Scientist: Which surface of the bacterial methylated-DNA--protein-cysteine methyltransferase does this nanobody cover?

The target sequence is: MKNTFYYETLIGKITISDNVTHITNLNFGEVHLEDSNIVETKLIKEAYNQLNEYFNKEREQFELPLSPQGTEFQLKVWSALREIPYGETCSYKDIAIKVGNEKASRAVGMANNRNPIAIFVPCHRVIGANGKLVGYAGGLDIKEKLLEMEKYNG

The starting nanobody is: QLQLVESGGGLVQPGGSLRLSCEASGFTVSSSAMGWYRQAPGKQRELVAYIFRSGTTIYADSVKGRFTISRDNAKNTVYLQMNSLRPEDTAIYYCAKFLSRPTPGDLYYWGKGTPVTVSS

Predicted complex (target, then binder):
């Protein structure tokens, strides 16, 4: 069973989905997922409350059970992303090394862009080796805003 | 140093009840999300119940209405009340604390586990 709900946030409308016990999606904009009930579950509401704390600079780490769906490689990439601390960034090559294939930077970039749970899996914290922002599912404006927000302590 | 000590497991007949306890040291149970997981032989460890810092609780569908997670801040303890137990609930039950700074490959600090056997 899949559940979905929508929220207005300071970064615009977002969609949060769960499978009862785990968050499975966070999308920018209003995204309709097939075979999903439109209901604000306790878990979705908790996720939204934690997201609000994050936007208010009251939370740096999300305490949410996550279950993204993807290939084995994608799951390895997304798992490595969760290890990037708040306020820090990594290059695509750094993540490629961490998942055991230092030559897979382009594949990491593709997996990063297919991240189903934006923000909670912090794909916005991966940037180009020269410090330039390269692609983001919600657009570079949102990626830049998230990075800037995390850069200021307090 | 962090420590989680589970107790209360054992052998119980179908339809019976058990209360598992997880006594924490090195942190306050209300300062972190806490959960109970279980692992049956030959199966992957699965979430049973979880309590967020906010007090919000969630449950796996297989245990909803039968199990209750709670915490007692004075005793620094998290509980899992298990009612109407079934043979399918047979597993090792683990208490888990969410780590605010995950180490590579691990988002939780785990207790040693307490075995629960439900059989006639």

Colleague: A patch of helices and loops. The binder's CDR2 lies over target Leu43, Glu46 and Glu63 through Pro65, its CDR3 reaches target Phe62, Arg82 and Glu83, and its framework meets target Val20 through His22. Numbering is sequential, not an antibody scheme. All structures and outcomes here come from computation rather than experiment. Each step edits the best binder so far, the baseline.

Scientist: Give me a call on P104E: keep, cut, or indifferent?

Colleague: Indifferent; predicted binding is flat. Binder Pro104 only grazes target Glu83, as does the glutamate, so the added charge probably matters little. Binder Thr56 also stops resting on target Lys42, at no evident cost. The baseline stays.

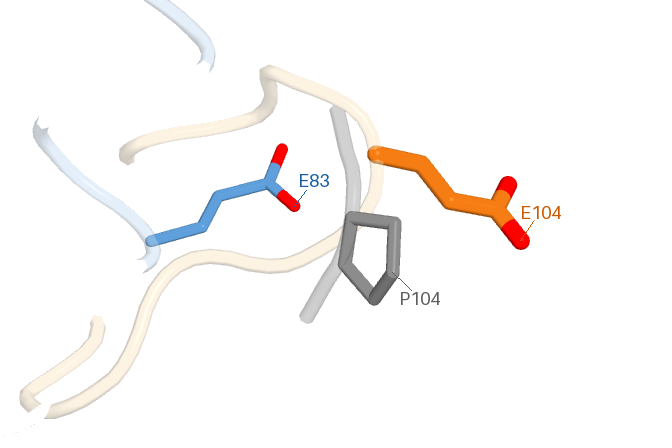
P104E beside target Glu83, with the old side chain gray, the new one orange and the target blue. Only one of the repeated predictions is pictured each time, with dashes for its possible hydrogen bonds; the text counts only contacts that most of the models share.

Scientist: Would T56D+S100L+T103R bind less well than the baseline?

Colleague: Yes, far less well in the prediction, with no reliable placement on the target. Binder Thr56 touches target Lys42 and hydrogen-bonds to Glu46, while the other two positions scarcely reach the target. Aspartate may repel that glutamate, though the edits aren't separated.

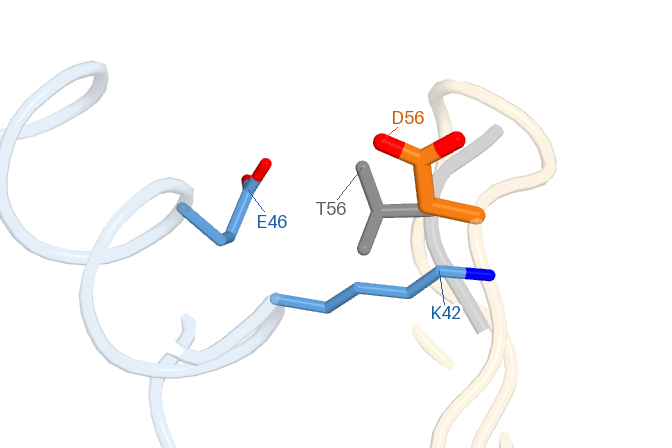
T56D with target Lys42 and Glu46.

Scientist: Is Y50H+R53D+S54N+Y108L a stronger or weaker binder?

Colleague: Much weaker, as modelled, and its position is uncertain. In the baseline, binder Tyr50 rests on target Pro65, which binder Tyr108 just brushes. Binder Arg53 forms a salt bridge with target Glu63, and binder Ser54 hydrogen-bonds to target Glu46. Turning the bridge into two facing acids is one plausible cause among several.

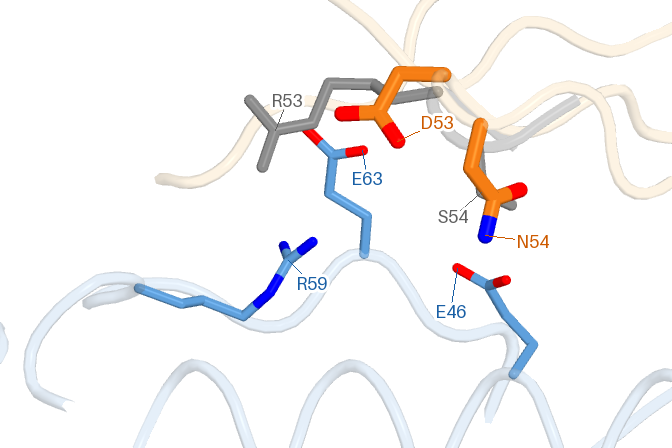
R53D+S54N overlaid on the baseline pose, with target Glu46, Arg59 and Glu63.

Scientist: Evaluate F98R: better binder, worse binder, or equivalent?

Colleague: A far worse binder by prediction, with no convincing fit. Binder Phe98 lies against target Phe62 and Glu63. Arginine might seem a partner for that glutamate, but the result suggests the flat aromatic ring matters more.

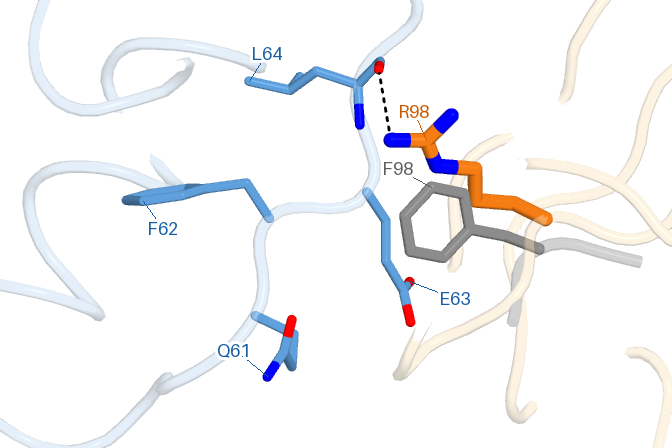
F98R with target Gln61 through Leu64.

Scientist: Say what P104M does to the interaction.

Colleague: Nothing notable; the modelled interaction holds, and the baseline stays. Binder Met104 gains a hydrogen bond to target Glu83, but through its backbone. With proline, glutamate and methionine about level, this side chain seems to contribute little.

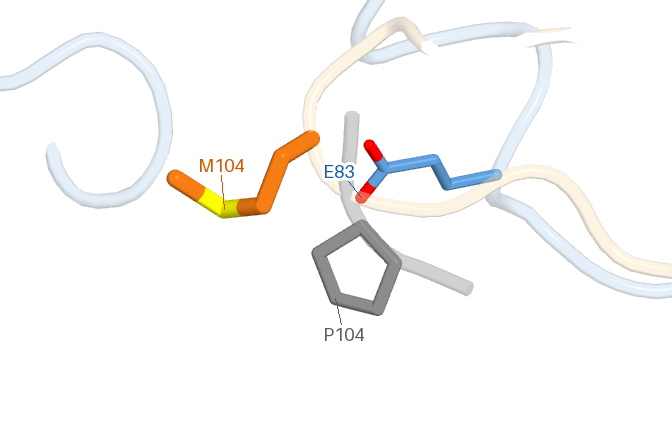
P104M beside target Glu83.

Scientist: Your call on P102L: keep, cut, or indifferent?

Colleague: Indifferent; computed binding hardly moves, so it isn't adopted. Binder Pro102 skims target Gln61 and Arg82, and leucine skims only the latter. Target Lys42 trades contact with binder Thr56 for binder Ile58, apparently an even exchange.

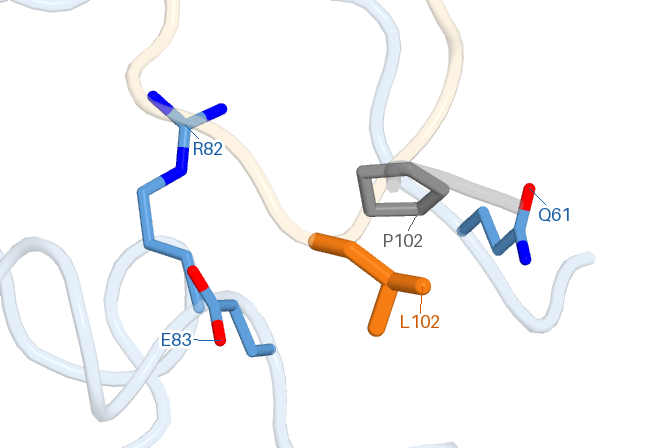
P102L with target Gln61, Arg82 and Glu83.

Scientist: Would S54K bind less well than the baseline?

Colleague: Yes, predicted binding falls sharply, leaving no dependable pose. Binder Ser54 hydrogen-bonds to target Glu46. Lysine offers a complementary charge, but is probably too long to replace a small hydroxyl group there.

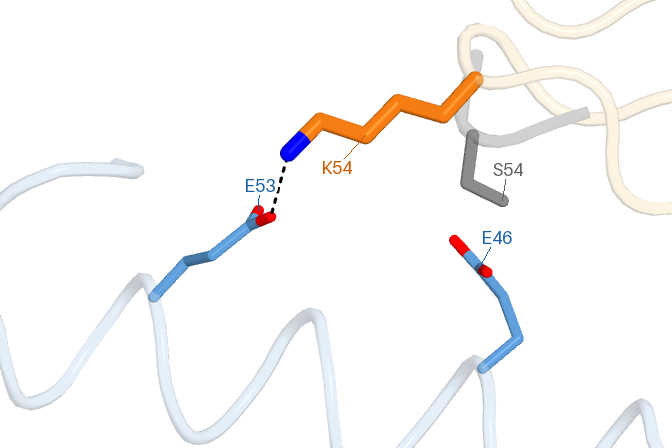
S54K with target Glu46 and Glu53.

Scientist: Is L107F stronger or weaker than the baseline?

Colleague: Stronger, as predicted, and it becomes the baseline. Binder Leu107 and Phe107 both lie against target Arg82, so no new partner explains the gain. A ring may simply fit better against arginine's flat, positively charged end.

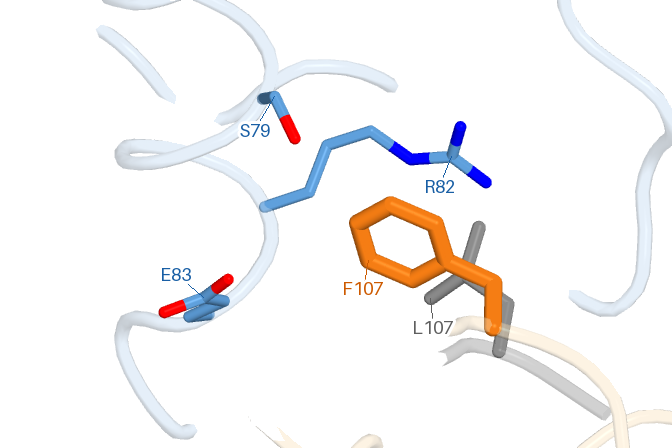
L107F with target Ser79, Arg82 and Glu83.

Scientist: Evaluate S31P+F52N+R53D: better, worse, or equivalent?

Colleague: Far worse in computed binding, with no trustworthy placement. Binder Ser31 hardly meets target Glu63, but binder Phe52 nestles against target Leu43, Glu46, Leu64 and Pro65. Small, polar asparagine would cover that largely hydrophobic patch poorly, and R53D removes the salt bridge. Either could be responsible.

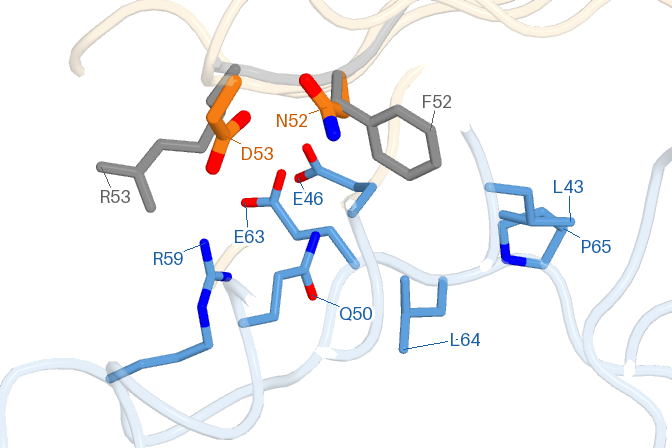
F52N+R53D overlaid on the baseline pose, with target Leu43, Glu46 and Glu63 through Pro65.

Scientist: What does S32A+R53Y+T56P+F107I do to the interaction?

Colleague: It greatly loosens the predicted interaction, and no clear pose emerges. Binder Ser32 is marginal to the interface. However, tyrosine cannot keep the salt bridge to target Glu63, proline cannot donate the hydrogen bond to target Glu46, and isoleucine offers target Arg82 no ring. The blame may be shared.

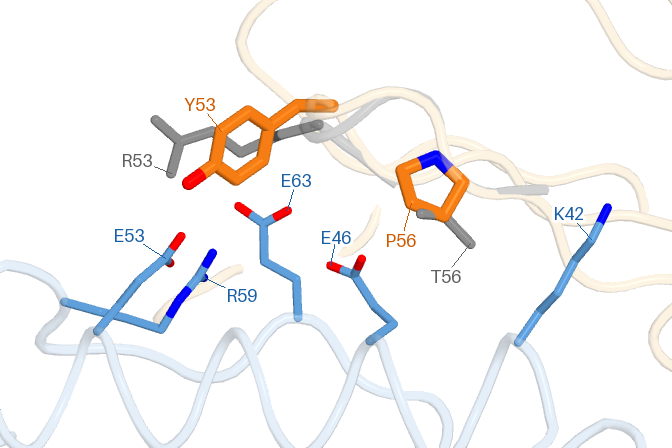
R53Y+T56P overlaid on the baseline pose, with target Lys42, Glu46, Arg59 and Glu63.

Scientist: And F52H: keep, cut, or indifferent?

Colleague: Cut; expected binding worsens greatly. The nanobody sits differently, with its His52 hydrogen-bonding to target Glu88 and the backbone of Gly87. This lone edit suggests that the patch around target Leu43 and Leu64 needs a hydrophobic partner, which a polar ring doesn't supply. New hydrogen bonds elsewhere need not mean progress.

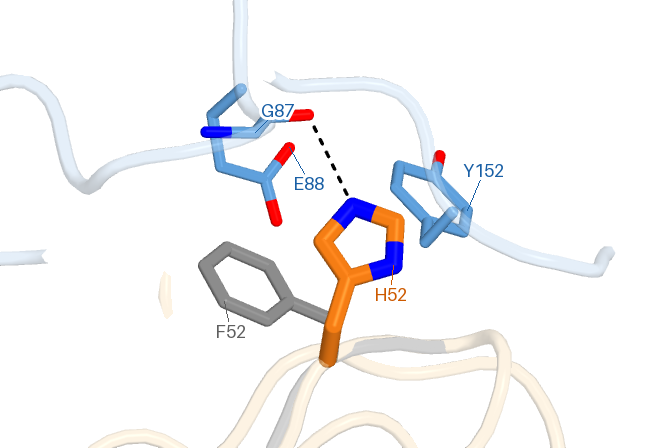
F52H, with the baseline overlaid on the variant's pose, near target Gly87, Glu88 and Tyr152.

Scientist: Would Y50K+F52L+S100G+F107Y bind less well?

Colleague: Yes, far less well as modelled, again in another pose. Binder Lys50 has no lasting contact, binder Leu52 moves to target Glu60, and binder Gly100 loses the backbone hydrogen bond that serine makes to target Gln61. Binder Tyr107 leaves target Arg82 for a patch including Ala80, Ile84 and Ile95, which apparently cannot make up for the original packing.

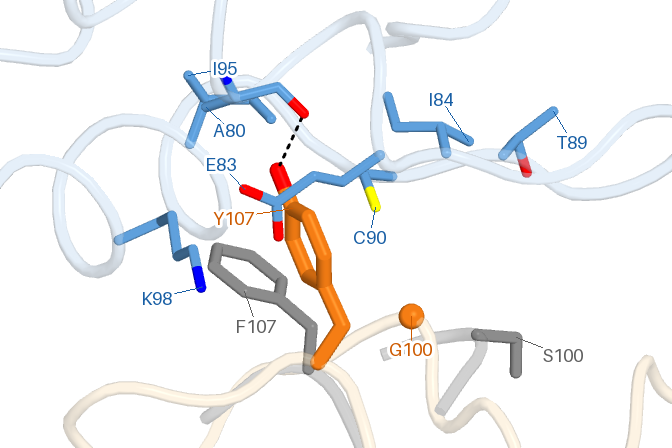
F107Y+S100G, with the baseline overlaid on the variant's pose, near target Ala80, Ile84, Cys90 and Ile95.

Scientist: Is F52K+R53D+T57E+I58M stronger or weaker?

Colleague: Much weaker by prediction, without a credible pose. Binder Phe52 gives way to a charge at the hydrophobic patch, and the salt bridge goes too; both are likely costs. Binder Ile58 contacts target Thr21 and Leu43, and binder Thr57 grazes target Lys42, but their share is unknown.

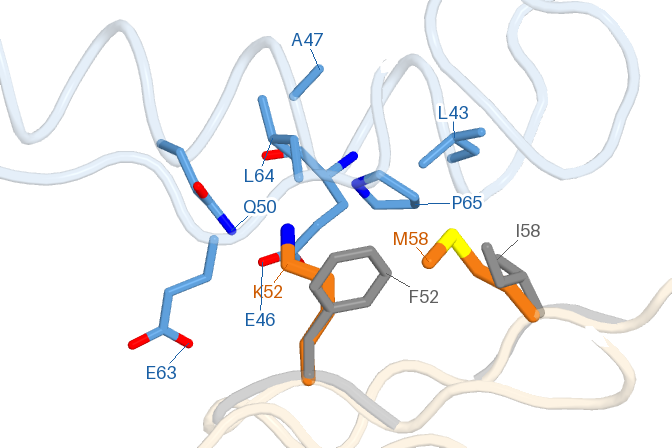
F52K+I58M overlaid on the baseline pose, with target Leu43, Glu46, Leu64 and Pro65.

Scientist: Evaluate F52L+I58Q+S100Q+G105R: better, worse, or equivalent?

Colleague: A far worse predicted binder, with its placement unresolved. Replacing binder Phe52 and Ile58 probably thins the hydrophobic cover over target Leu43. Binder Ser100 and Gly105 use their backbones to bond to target Gln61 and Glu83, respectively, and larger residues could distort that loop. No single edit can be blamed.

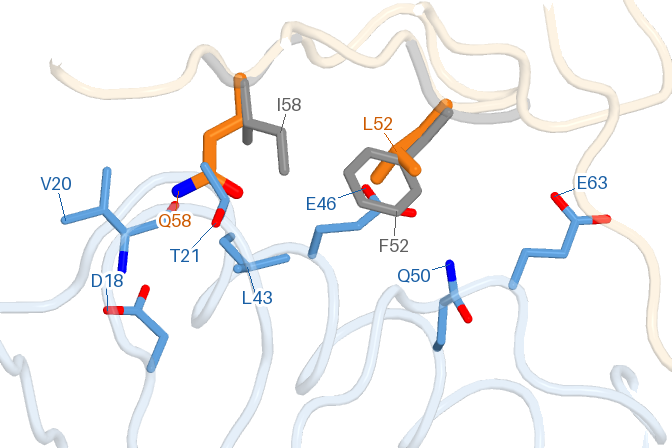
F52L+I58Q overlaid on the baseline pose, with target Thr21, Leu43 and Glu46.

Scientist: Say what F98Y+S100T+F107R does to the interaction.

Colleague: It tightens the modelled interaction, and all three edits enter the baseline. Binder Tyr98 keeps the ring against target Phe62 and Glu63, and adds hydrogen bonds to target Arg82 and the Phe62 backbone. Binder Thr100 swaps the backbone bond for packing against target Gln61 and Glu63. Binder Arg107 still touches target Arg82, but brings like charges together. The tyrosine hydroxyl is an appealing explanation, though nothing isolates it.

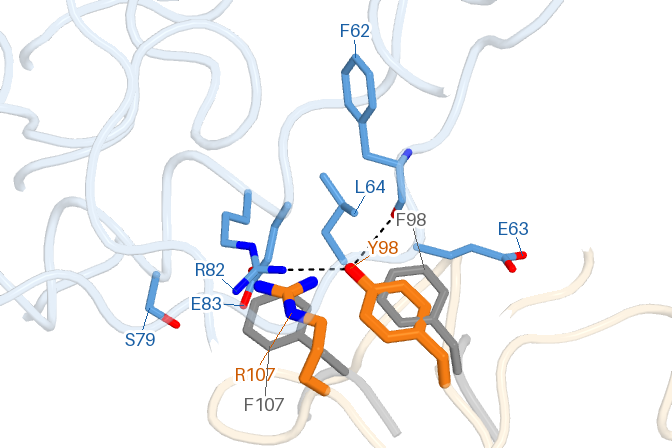
F98Y+F107R with target Phe62, Glu63 and Arg82.

Scientist: Give me a call on R101T+T103I+D106Q+R107F: keep, cut, or indifferent?

Colleague: Keep; predicted binding improves, making this the baseline. Restored binder Phe107 lies against target Ser79 and Arg82 without the like-charge pairing, and binder Leu47 gains contact with target Pro65. Binder positions 101 and 106 have no stable contact before or after, and 103 still just brushes target Glu83. Relieved repulsion is plausible, but the credit belongs to the group.

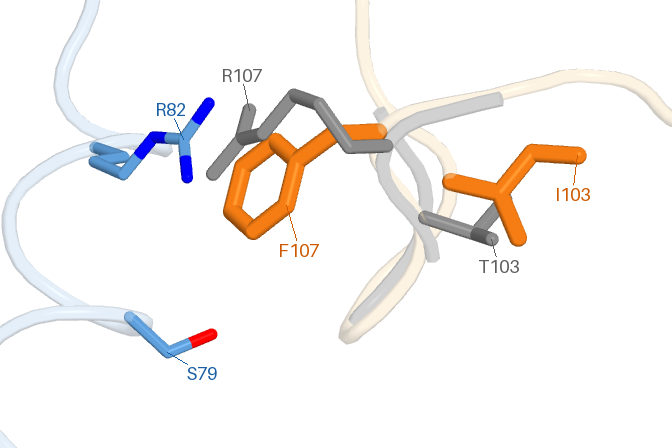
R107F+T103I with target Ser79 and Arg82.

Scientist: Which design is best overall?

Colleague: That one, carrying F98Y+S100T+R101T+T103I+D106Q+L107F relative to the start. It is predicted to bind far better than the starting nanobody, with a confidently modelled interface.

Its sequence is: QLQLVESGGGLVQPGGSLRLSCEASGFTVSSSAMGWYRQAPGKQRELVAYIFRSGTTIYADSVKGRFTISRDNAKNTVYLQMNSLRPEDTAIYYCAKYLTTPIPGQFYYWGKGTPVTVSS

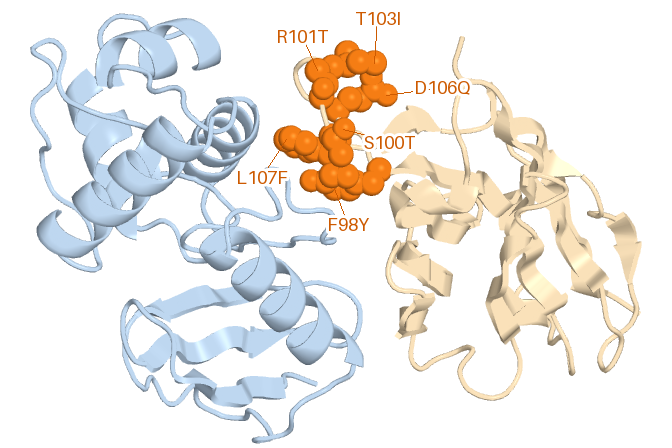
The whole final complex, with the target pale blue, the binder pale orange and side chains that differ from the start as orange spheres.

Scientist: So what does this target want from a binder?

Colleague: In CDR2, the predictions favor hydrophobic Phe52 over target Leu43, Leu64 and Pro65, positive Arg53 opposite target Glu63, and the binder's small hydroxyl-bearing Ser54 and Thr56 at target Glu46. Single edits support binder positions 52 and 54; the case for 53 and 56 rests on contacts and combined edits.

In CDR3, they favor aromatic rings: binder Tyr98, packing and hydrogen-bonding at target Phe62, and binder Phe107 against target Arg82. Binder Thr100 and the Gly105 backbone add contacts, while position 104 appears tolerant.

They argue against polar replacements at binder position 52, long positive side chains at 54 or 98 and, less directly, acids facing target Glu46 or Glu63. Matching a nearby charge appears to be a poor trade when it sacrifices a well-fitted ring or hydroxyl.